# Substitutions in a nanobody directed at an LprI-like protein

The target was a lysozyme inhibitor LprI-like N-terminal domain-containing protein from Rhodobacterales.

Target sequence: MRFVFALMALMGIGVGSAGAQDISFTMAPTQVCLAEAEGAVRFDCIGTAAQYCMSKPSGGSTVGMGFCLGRELGEWDDRLNAAYAELRRVEQLVMDEAERMELRVPDTVLALREMQRAWIRFRDASCAYEFSTWGGGTGGGPANAACLLDLTGRQALRLEDRLQERRR

Starting nanobody, numbered sequentially along the chain: QVQLQESGGGLVQPGGSLRLSCTASESISSLNSIGWYRQISGKERELVARINGGGSGTDYSDSVKGRFTITRDNTKNTVYLQMNSLKRGDTAVYYCNALKLVGLRFYEIWGQGTQVTVSS

Here is the predicted structure of the unmutated complex.
């Protein structure tokens, strides 16, 4: 079993497989869109790379749509986590300075963490609801992935904008 | 709103052929996918064949591979299901189905269905 996959890796995985094997993914279409967009128009760029991926052979299958959407979702999740980690670090420096100066200020580190936890619950519930409206139909998986992509991309952009504001 | 209109169902003998048509109210290249499902009496609806909006990706259920062919005519906004070597087990209501992504929300569109009966 492992040996068969090793042979396929040398000659290309899944000879004759109809799965996601023929689908390549690149983030470039979304990156180009974002480079030309400002403000709220950037939200319309989310999913551009996934849409391009889905236009290719096998990208229109349920498996292919899930793969394409999941790949861009992964890119936005990485961006969100990076922005959150850096923003938390910046807020911690602000809180440490306030403590050193004996100032009583609202706890921005706690507030940031609680906002992000609440957002995760909202995203997961919203997309579970979207999935449920498909009644077990063939589009449910792609619909869930598209929902997660949209909400995660929007949150990533919002936290990146906040980070820029906080560094000024 | 996208609408789908099917035609071509009917009665056919085992071993015979039939061609189903589905015409969309907008360009089929604007759809993420379009294809055919069927519901055999007493069973859940199942995929038969699907083609993506670009026309290069097709997906067939194992039960119809080699017998059924999905094709498209962009000038008529129509997809066809050529069904050859029909068997009694192919008797079902055949539905045209499309998926369209608007923003990041999928919309599913169904036709009304057309009966295919394979009987001697």
């Amino acid at each position: 079993m492992r040996f068969v996959f090793a042979l396929m890796a040398l000659m290309g995985i899944g000879v004759g497989s109809a799965g996601a094997q023929d689908i390549s993914f690149t983030m470039a279409p979304t990156q180009v869109c974002l480079a030309e967009a400002e403000g709220a128009v950037r939200f319309d760029c989310i999913g551009t790379a996934a849409q391009y991926c889905m236009s290719k052979p096998s990208g229109g299958s349920t498996v292919g749509m899930g793969f394409c959407l999941g790949r861009e979702l992964g890119e936005w999740d990485d961006r969100l986590n990076a922005a959150y980690a850096e923003l938390r670090r910046v807020e911690q420096l602000v809180m440490d300075e306030a403590e050193r100066m004996e100032l009583r200020v609202p706890d921005t580190v706690l507030a940031l963490r609680e906002m992000q936890r609440a957002w995760i619950r909202f995203r997961d519930a919203s997309c579970a609801y979207e999935f449920s409206t498909w009644g077990g139909g063939t589009g449910g998986g792609p619909a869930n992935a598209a929902c997660l992509l949209d909400l995660t991309g929007r949150q990533a952009l919002r936290l990146e904008d906040r980070l820029q504001e906080r560094r000024r | 709103q996208v609408q789908l209109q099917e035609s071509g169902g009917g009665l056919v003998q085992p071993g015979g052929s039939l061609r189903l048509s589905c015409t969309a109210s907008e360009s089929i290249s604007s759809l993420n996918s379009i294809g055919w499902y069927r519901q055999i009496s007493g069973k859940e609806r199942e995929l038969v064949a699907r083609i993506n909006g670009g026309g290069s990706g097709t997906d067939y259920s194992d039960s119809v591979k080699g017998r059924f062919t999905i094709t498209r005519d962009n000038t008529k906004n129509t997809v066809y299901l050529q069904m050859n070597s029909l068997k009694r087990g192919d008797t079902a209501v055949y539905y045209c189905n499309a998926l369209k992504l608007v923003g990041l929300r999928f919309y599913e569109i169904w036709g009304q269905g057309t009966q295919v009966t394979v009987s001697s």

All structures and outcomes were computed, not measured, with each effect inferred by comparing predicted interfaces.

## F106Y

The F106Y mutant looked like a worse binder than the starting design in the predictions. In the binder's CDR3, Phe106 had rested against target residues Met65, Leu69, Trp134, Pro142, Ala143 and Ala146. With tyrosine, the complex could not be modelled reliably. The added hydroxyl may have found neither room nor a hydrogen-bond partner in these nonpolar surroundings, and Phe106 was retained.

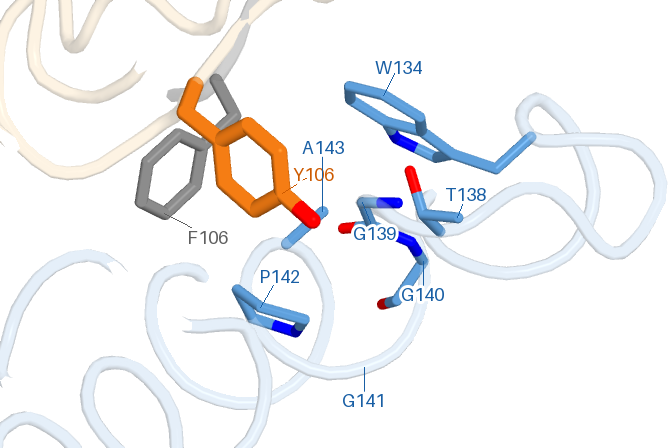
F106Y is shown with the old side chain in gray, the new one in orange and target residues, including Trp134, Pro142 and Ala143, in blue. The close-ups each come from a single predicted structure, whose polar contacts are dashed; the text goes by what most predictions agree on, which may be fewer bonds.

## S56G

Versus the starting design, the S56G mutant was predicted to be the stronger binder. Ser56, in CDR2, had only grazed target Pro57, and glycine made no consistent contact with the target. The contacts therefore did not explain the gain, although glycine's backbone freedom may have let the loop settle more comfortably. S56G was carried forward.

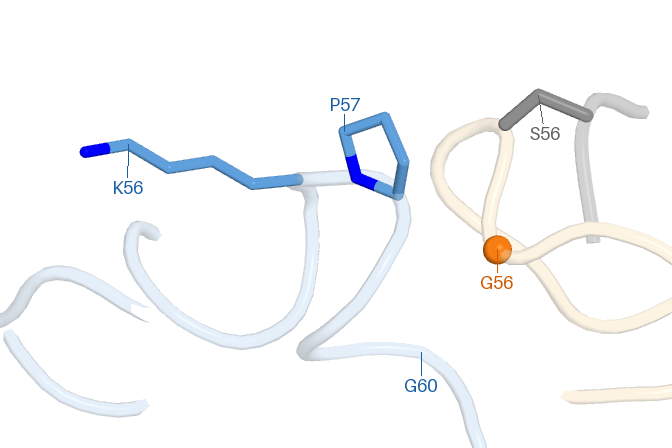
S56G is shown with target Lys56, Pro57 and Gly60.

## Y107I

With Y107I in place, the nanobody was expected to bind far worse than the best design so far. Tyr107, in CDR3, had no stable contact with the target, yet the isoleucine mutant could not be placed with confidence. The loss may have been indirect, since an aromatic ring can brace a loop whose other residues do the binding. The substitution was discarded.

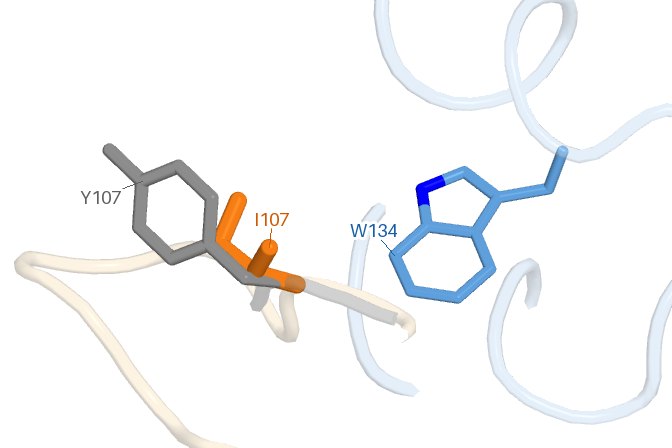
Y107I is shown with target Trp134.

## Y107L

Y107L greatly loosened the binder's predicted hold on the target. Leucine, like isoleucine, gave no dependable model of the complex. Because leucine does not branch next to the backbone, such branching could not account for both results. The loss of tyrosine's ring or hydroxyl was the likelier common cause, and Tyr107 stayed.

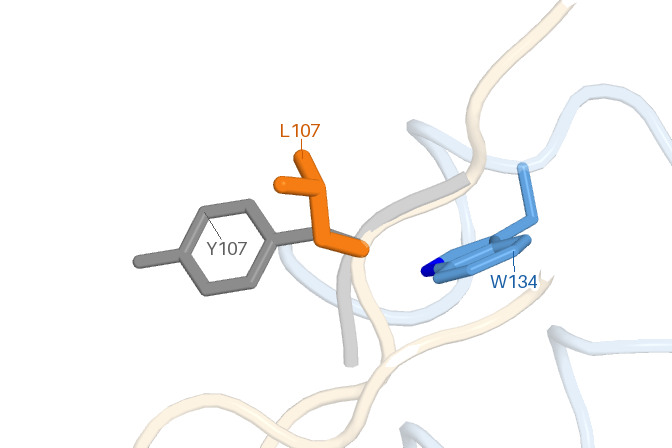
Y107L is shown with target Trp134.

## E108G

The computed effect of E108G on binding, judged against the best design so far, was about neutral. Glu108, in CDR3, had lain against target Trp134, which glycine scarcely reached. Meanwhile, binder Gly56 gained a hydrogen bond from its backbone to that of target Pro57. This bond may have offset the lost packing, or the packing may have mattered little. E108G was not adopted.

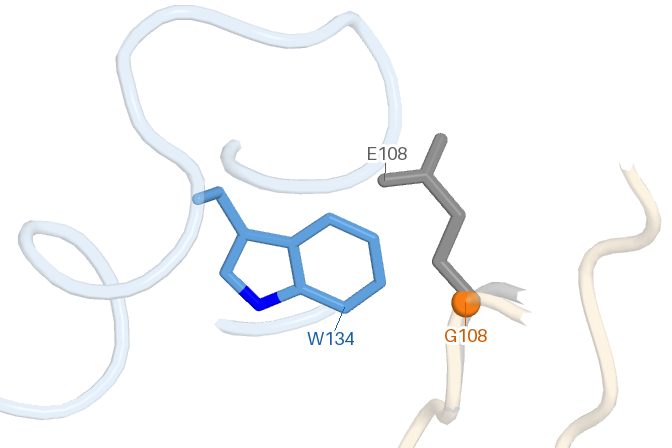
E108G is shown with target Trp134.

## L99V

As modelled, the L99V mutant looked like a far worse binder than the best design so far. Leu99, in CDR3, had leaned on target Trp134, and no reliable binding arrangement emerged with valine. Valine is also hydrophobic, but it is shorter and branches at the beta carbon, so it may have met the tryptophan ring poorly. Leu99 was kept.

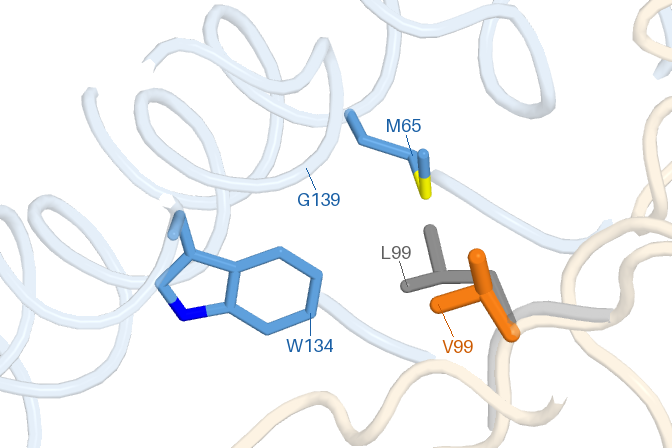
L99V is shown with target Met65, Trp134 and Gly139.

## L99I

Versus the best design so far, the L99I mutant was predicted to be much the weaker binder. Its position on the target was uncertain, even though isoleucine matches leucine in size. Lost bulk alone thus could not explain both substitutions at this position. Their shared beta branching suggested that the fit against target Trp134, or the local backbone, depended on leucine's shape. Leu99 again remained.

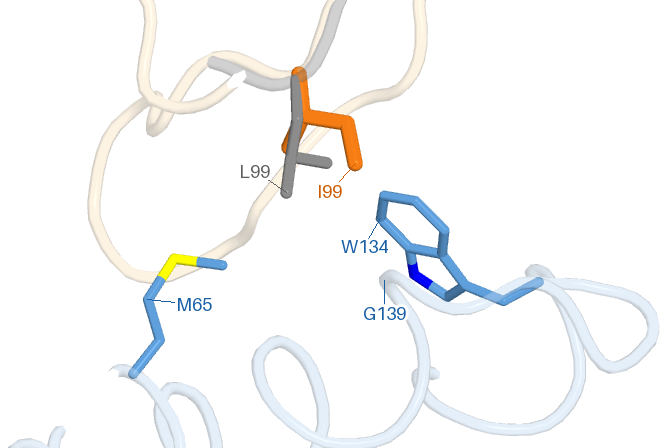
L99I is shown with target Met65, Trp134 and Gly139.

## G103R

With G103R in place, the nanobody was expected to bind better than the best design so far. The backbone of Gly103, in CDR3, had formed a hydrogen bond with target Gln51. Arginine lost that bond and found no lasting partner in this model, but binder Leu99 gained contact with target Met65. The benefit may therefore have come from a shift in the loop that improved hydrophobic packing. G103R was carried forward alongside S56G.

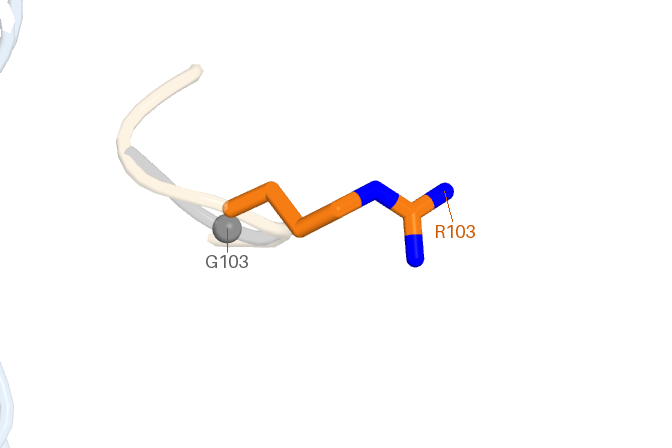
G103R is shown with no target residue close enough to be drawn.

## L101I

L101I left the binder's modelled hold on the target far looser. Leu101, in CDR3, had sat against target Gln51, whereas the mutant yielded no trustworthy complex. As at position 99, moving the branch toward the backbone may have distorted the loop or spoiled the side chain's fit without any change in volume. The substitution was dropped.

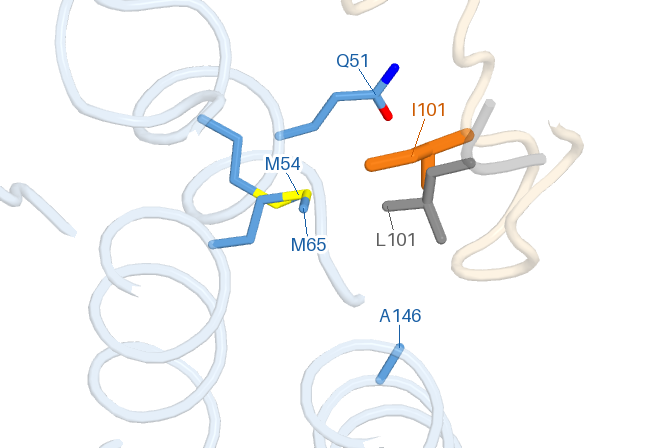
L101I is shown with target Gln51, Met54, Met65 and Ala146.

## E108Q

The predicted effect of E108Q on binding, judged against the best design so far, was a reduction. Glutamine preserved the contact with target Trp134, and binder Asn52 gained one with target Ser61, so the contacts did not account for the decline. Nor was the loss of negative charge a sufficient explanation, since glycine had been tolerated here, albeit before G103R was added. Glu108 was retained.

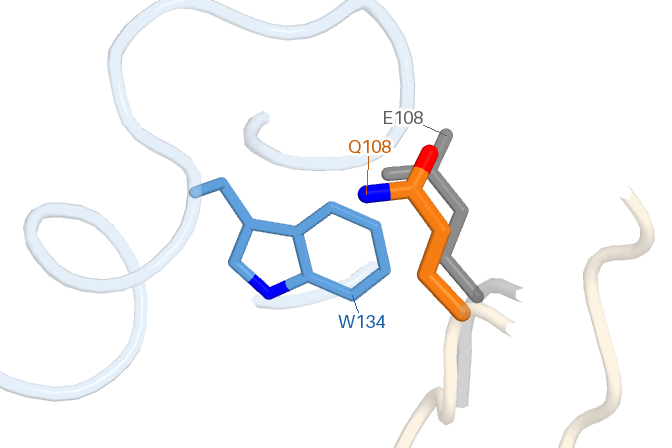
E108Q is shown with target Trp134.

## L104F

The L104F mutant looked like a far worse binder than the best design so far in the predictions. Leu104, in CDR3, had nestled among target Ile46, Gly47, Ala146, Leu149 and Asp150. With phenylalanine, the binder had no well-defined placement. The larger, flat ring probably did not fit a surface that accommodated leucine's compact branched tip, and Leu104 stayed.

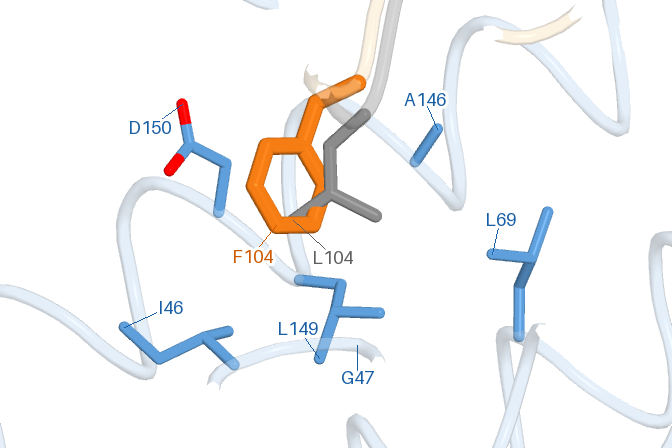
L104F is shown with target residues including Ile46, Ala146, Leu149 and Asp150.

## R50M

Versus the best design so far, the R50M mutant was predicted to be about an equally good binder. Arg50, in CDR2, had hydrogen-bonded to the backbone of target Gly60. Methionine made no persistent contact, but a new hydrogen bond joined the backbones of binder Gly55 and target Ser55. One bond may have compensated for the other. R50M was not carried forward.

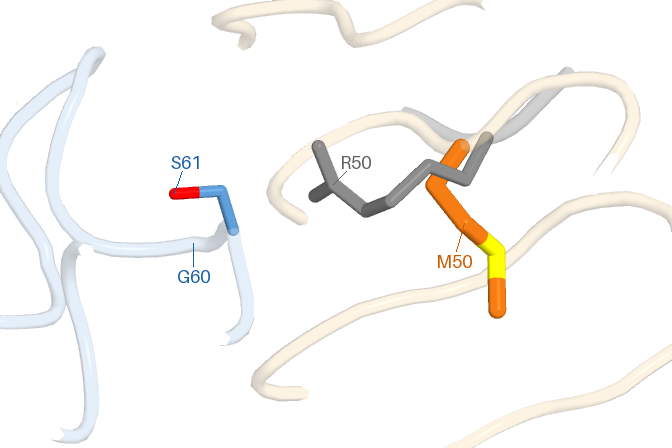
R50M is shown with target Gly60 and Ser61.

## G56L

With G56L in place, the nanobody was expected to bind worse than the best design so far. Binder Gly56 had lightly brushed target Pro57 in that design, while leucine did not engage the target consistently. The substitution apparently restricted the CDR2 backbone and added a hydrophobic side chain with nothing to cover it. Gly56 was kept.

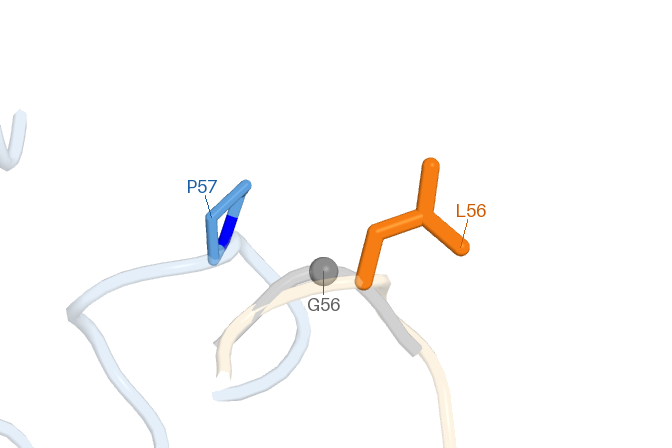
G56L is shown with target Pro57.

## G56T

G56T loosened the binder's computed hold on the target. Threonine made fuller contact with target Pro57 than glycine had, but binder Leu99 lost its contact with target Met65. A local gain in CDR2 may thus have come at the expense of CDR3. Serine, leucine and threonine had all fared worse than glycine, consistent with a need for backbone freedom or minimal bulk, and Gly56 remained.

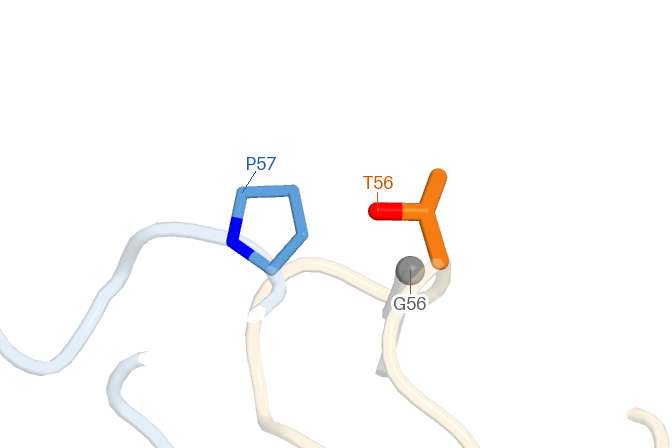
G56T is shown with target Pro57.

## N32L

The predicted effect of N32L on binding, judged against the best design so far, was a large reduction. Asn32, in CDR1, had made glancing contacts with target Gln51, Met54, Gly60 and Met65. Leucine settled against Met65 but lost the others. These light contacts did not readily explain so large a drop, though a small polar amide may have suited the space better than a bulkier hydrocarbon. Asn32 was retained.

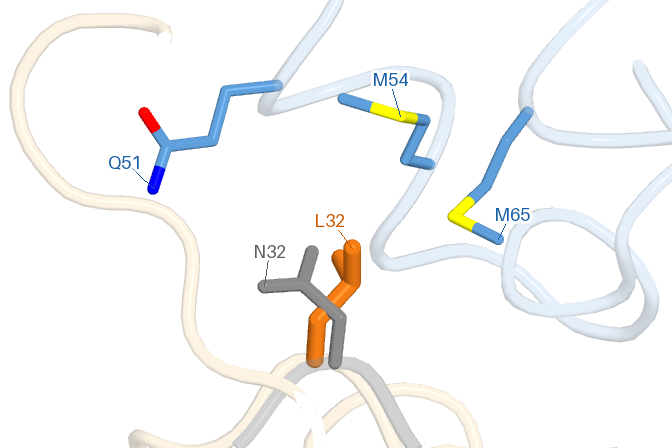
N32L is shown with target Gln51, Met54 and Met65.

## R50I

As modelled, the R50I mutant looked like neither a better nor a worse binder than the best design so far. Isoleucine gave up the hydrogen bond to the backbone of target Gly60 and only skimmed Gly60 and Ser61. As with methionine, a backbone hydrogen bond appeared between binder Gly55 and target Ser55, suggesting that CDR2 had an alternative way to meet the target. Arg50 was left in place.

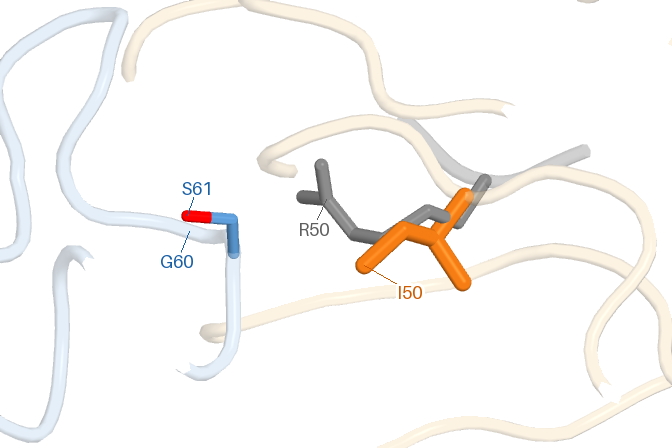
R50I is shown with target Gly60 and Ser61.

## L104R

With L104R in place, the nanobody was expected to bind far worse than the best design so far. Target Asp44 and Asp150 were nearby as possible partners for a positive charge, but no credible complex was obtained. Arginine probably could not replace leucine's nonpolar fit against target Ile46, Ala146 and Leu149. Together with L104F, this pointed to a site with little tolerance for larger side chains, and Leu104 was kept.

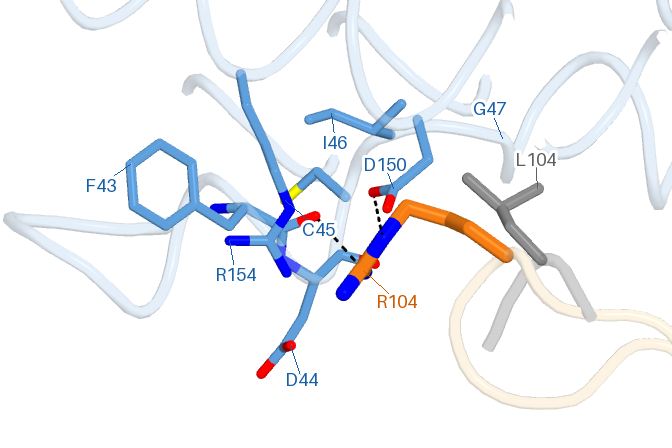
L104R is shown with target residues including Asp44, Ile46, Asp150 and Arg154.

## L101M

L101M tightened the binder's predicted hold on the target relative to the best design so far. Methionine kept leucine's contact with target Gln51 and also reached Met54 and Leu69. Its longer, flexible, unbranched chain seemed able to extend onto hydrophobic surface that leucine had missed, a reading that also fitted the poor result with beta-branched isoleucine. L101M was carried forward.

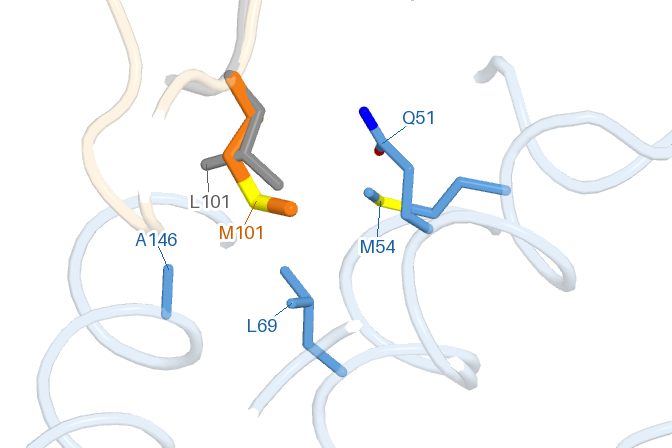
L101M is shown with target Gln51, Met54, Leu69 and Ala146.

## S56G, L101M and G103R combined

The best design overall carried S56G, L101M and G103R. It was predicted to bind far better than the starting nanobody, and its interface was modelled with confidence.

Final sequence: QVQLQESGGGLVQPGGSLRLSCTASESISSLNSIGWYRQISGKERELVARINGGGGGTDYSDSVKGRFTITRDNTKNTVYLQMNSLKRGDTAVYYCNALKMVRLRFYEIWGQGTQVTVSS

In this complex, binder Arg103 formed a salt bridge with target Asp44, while also lying near the like charge of target Arg154. That bridge had not been evident when G103R was introduced, so it could not be credited with the earlier gain. Binder Arg105 paired with target Glu130, and binder Asn32 hydrogen-bonded to target Gln51.

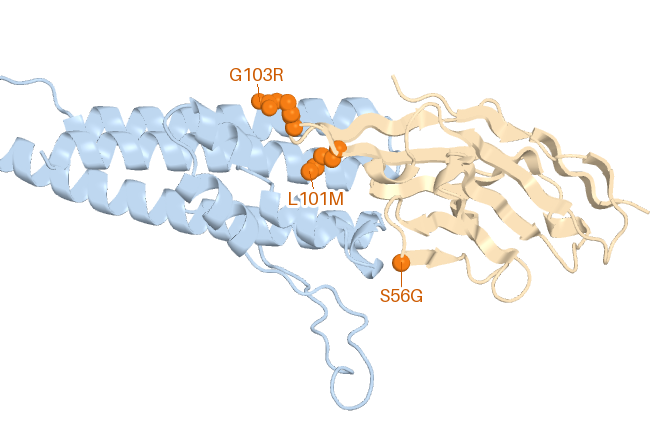
The whole final complex is shown with the target in pale blue, the binder in pale orange and the side chains that differ from the start as orange spheres.

## What the predictions favored

The predictions favored a hydrophobic CDR3 closely matched in shape to the target. This meant leucine at binder position 99 against target Met65 and Trp134, methionine at 101 reaching Gln51, Met54 and Leu69, leucine at 104 among Ile46, Ala146 and Leu149, and phenylalanine at 106 on the nonpolar patch around Trp134 and Pro142. Even conservative substitutions could be costly here. Beta branching at 99 or 101, a larger aromatic or charged residue at 104, and an added hydroxyl at 106 were all disfavored. So was exchanging binder Tyr107 for an aliphatic residue, despite its lack of steady contact.

Around this core, the predictions preferred small, polar asparagine over leucine at 32, glycine at 56, and arginine over glycine at 103. The modelled interface also included polar links from binder Tyr37 to target Thr138, from binder Asn52 to the backbone of target Lys56 and Pro57, and from binder Arg105 to target Glu130, though these binder positions were never varied. Position 50 accepted methionine or isoleucine without predicted benefit, while position 108 tolerated glycine but favored glutamate over glutamine.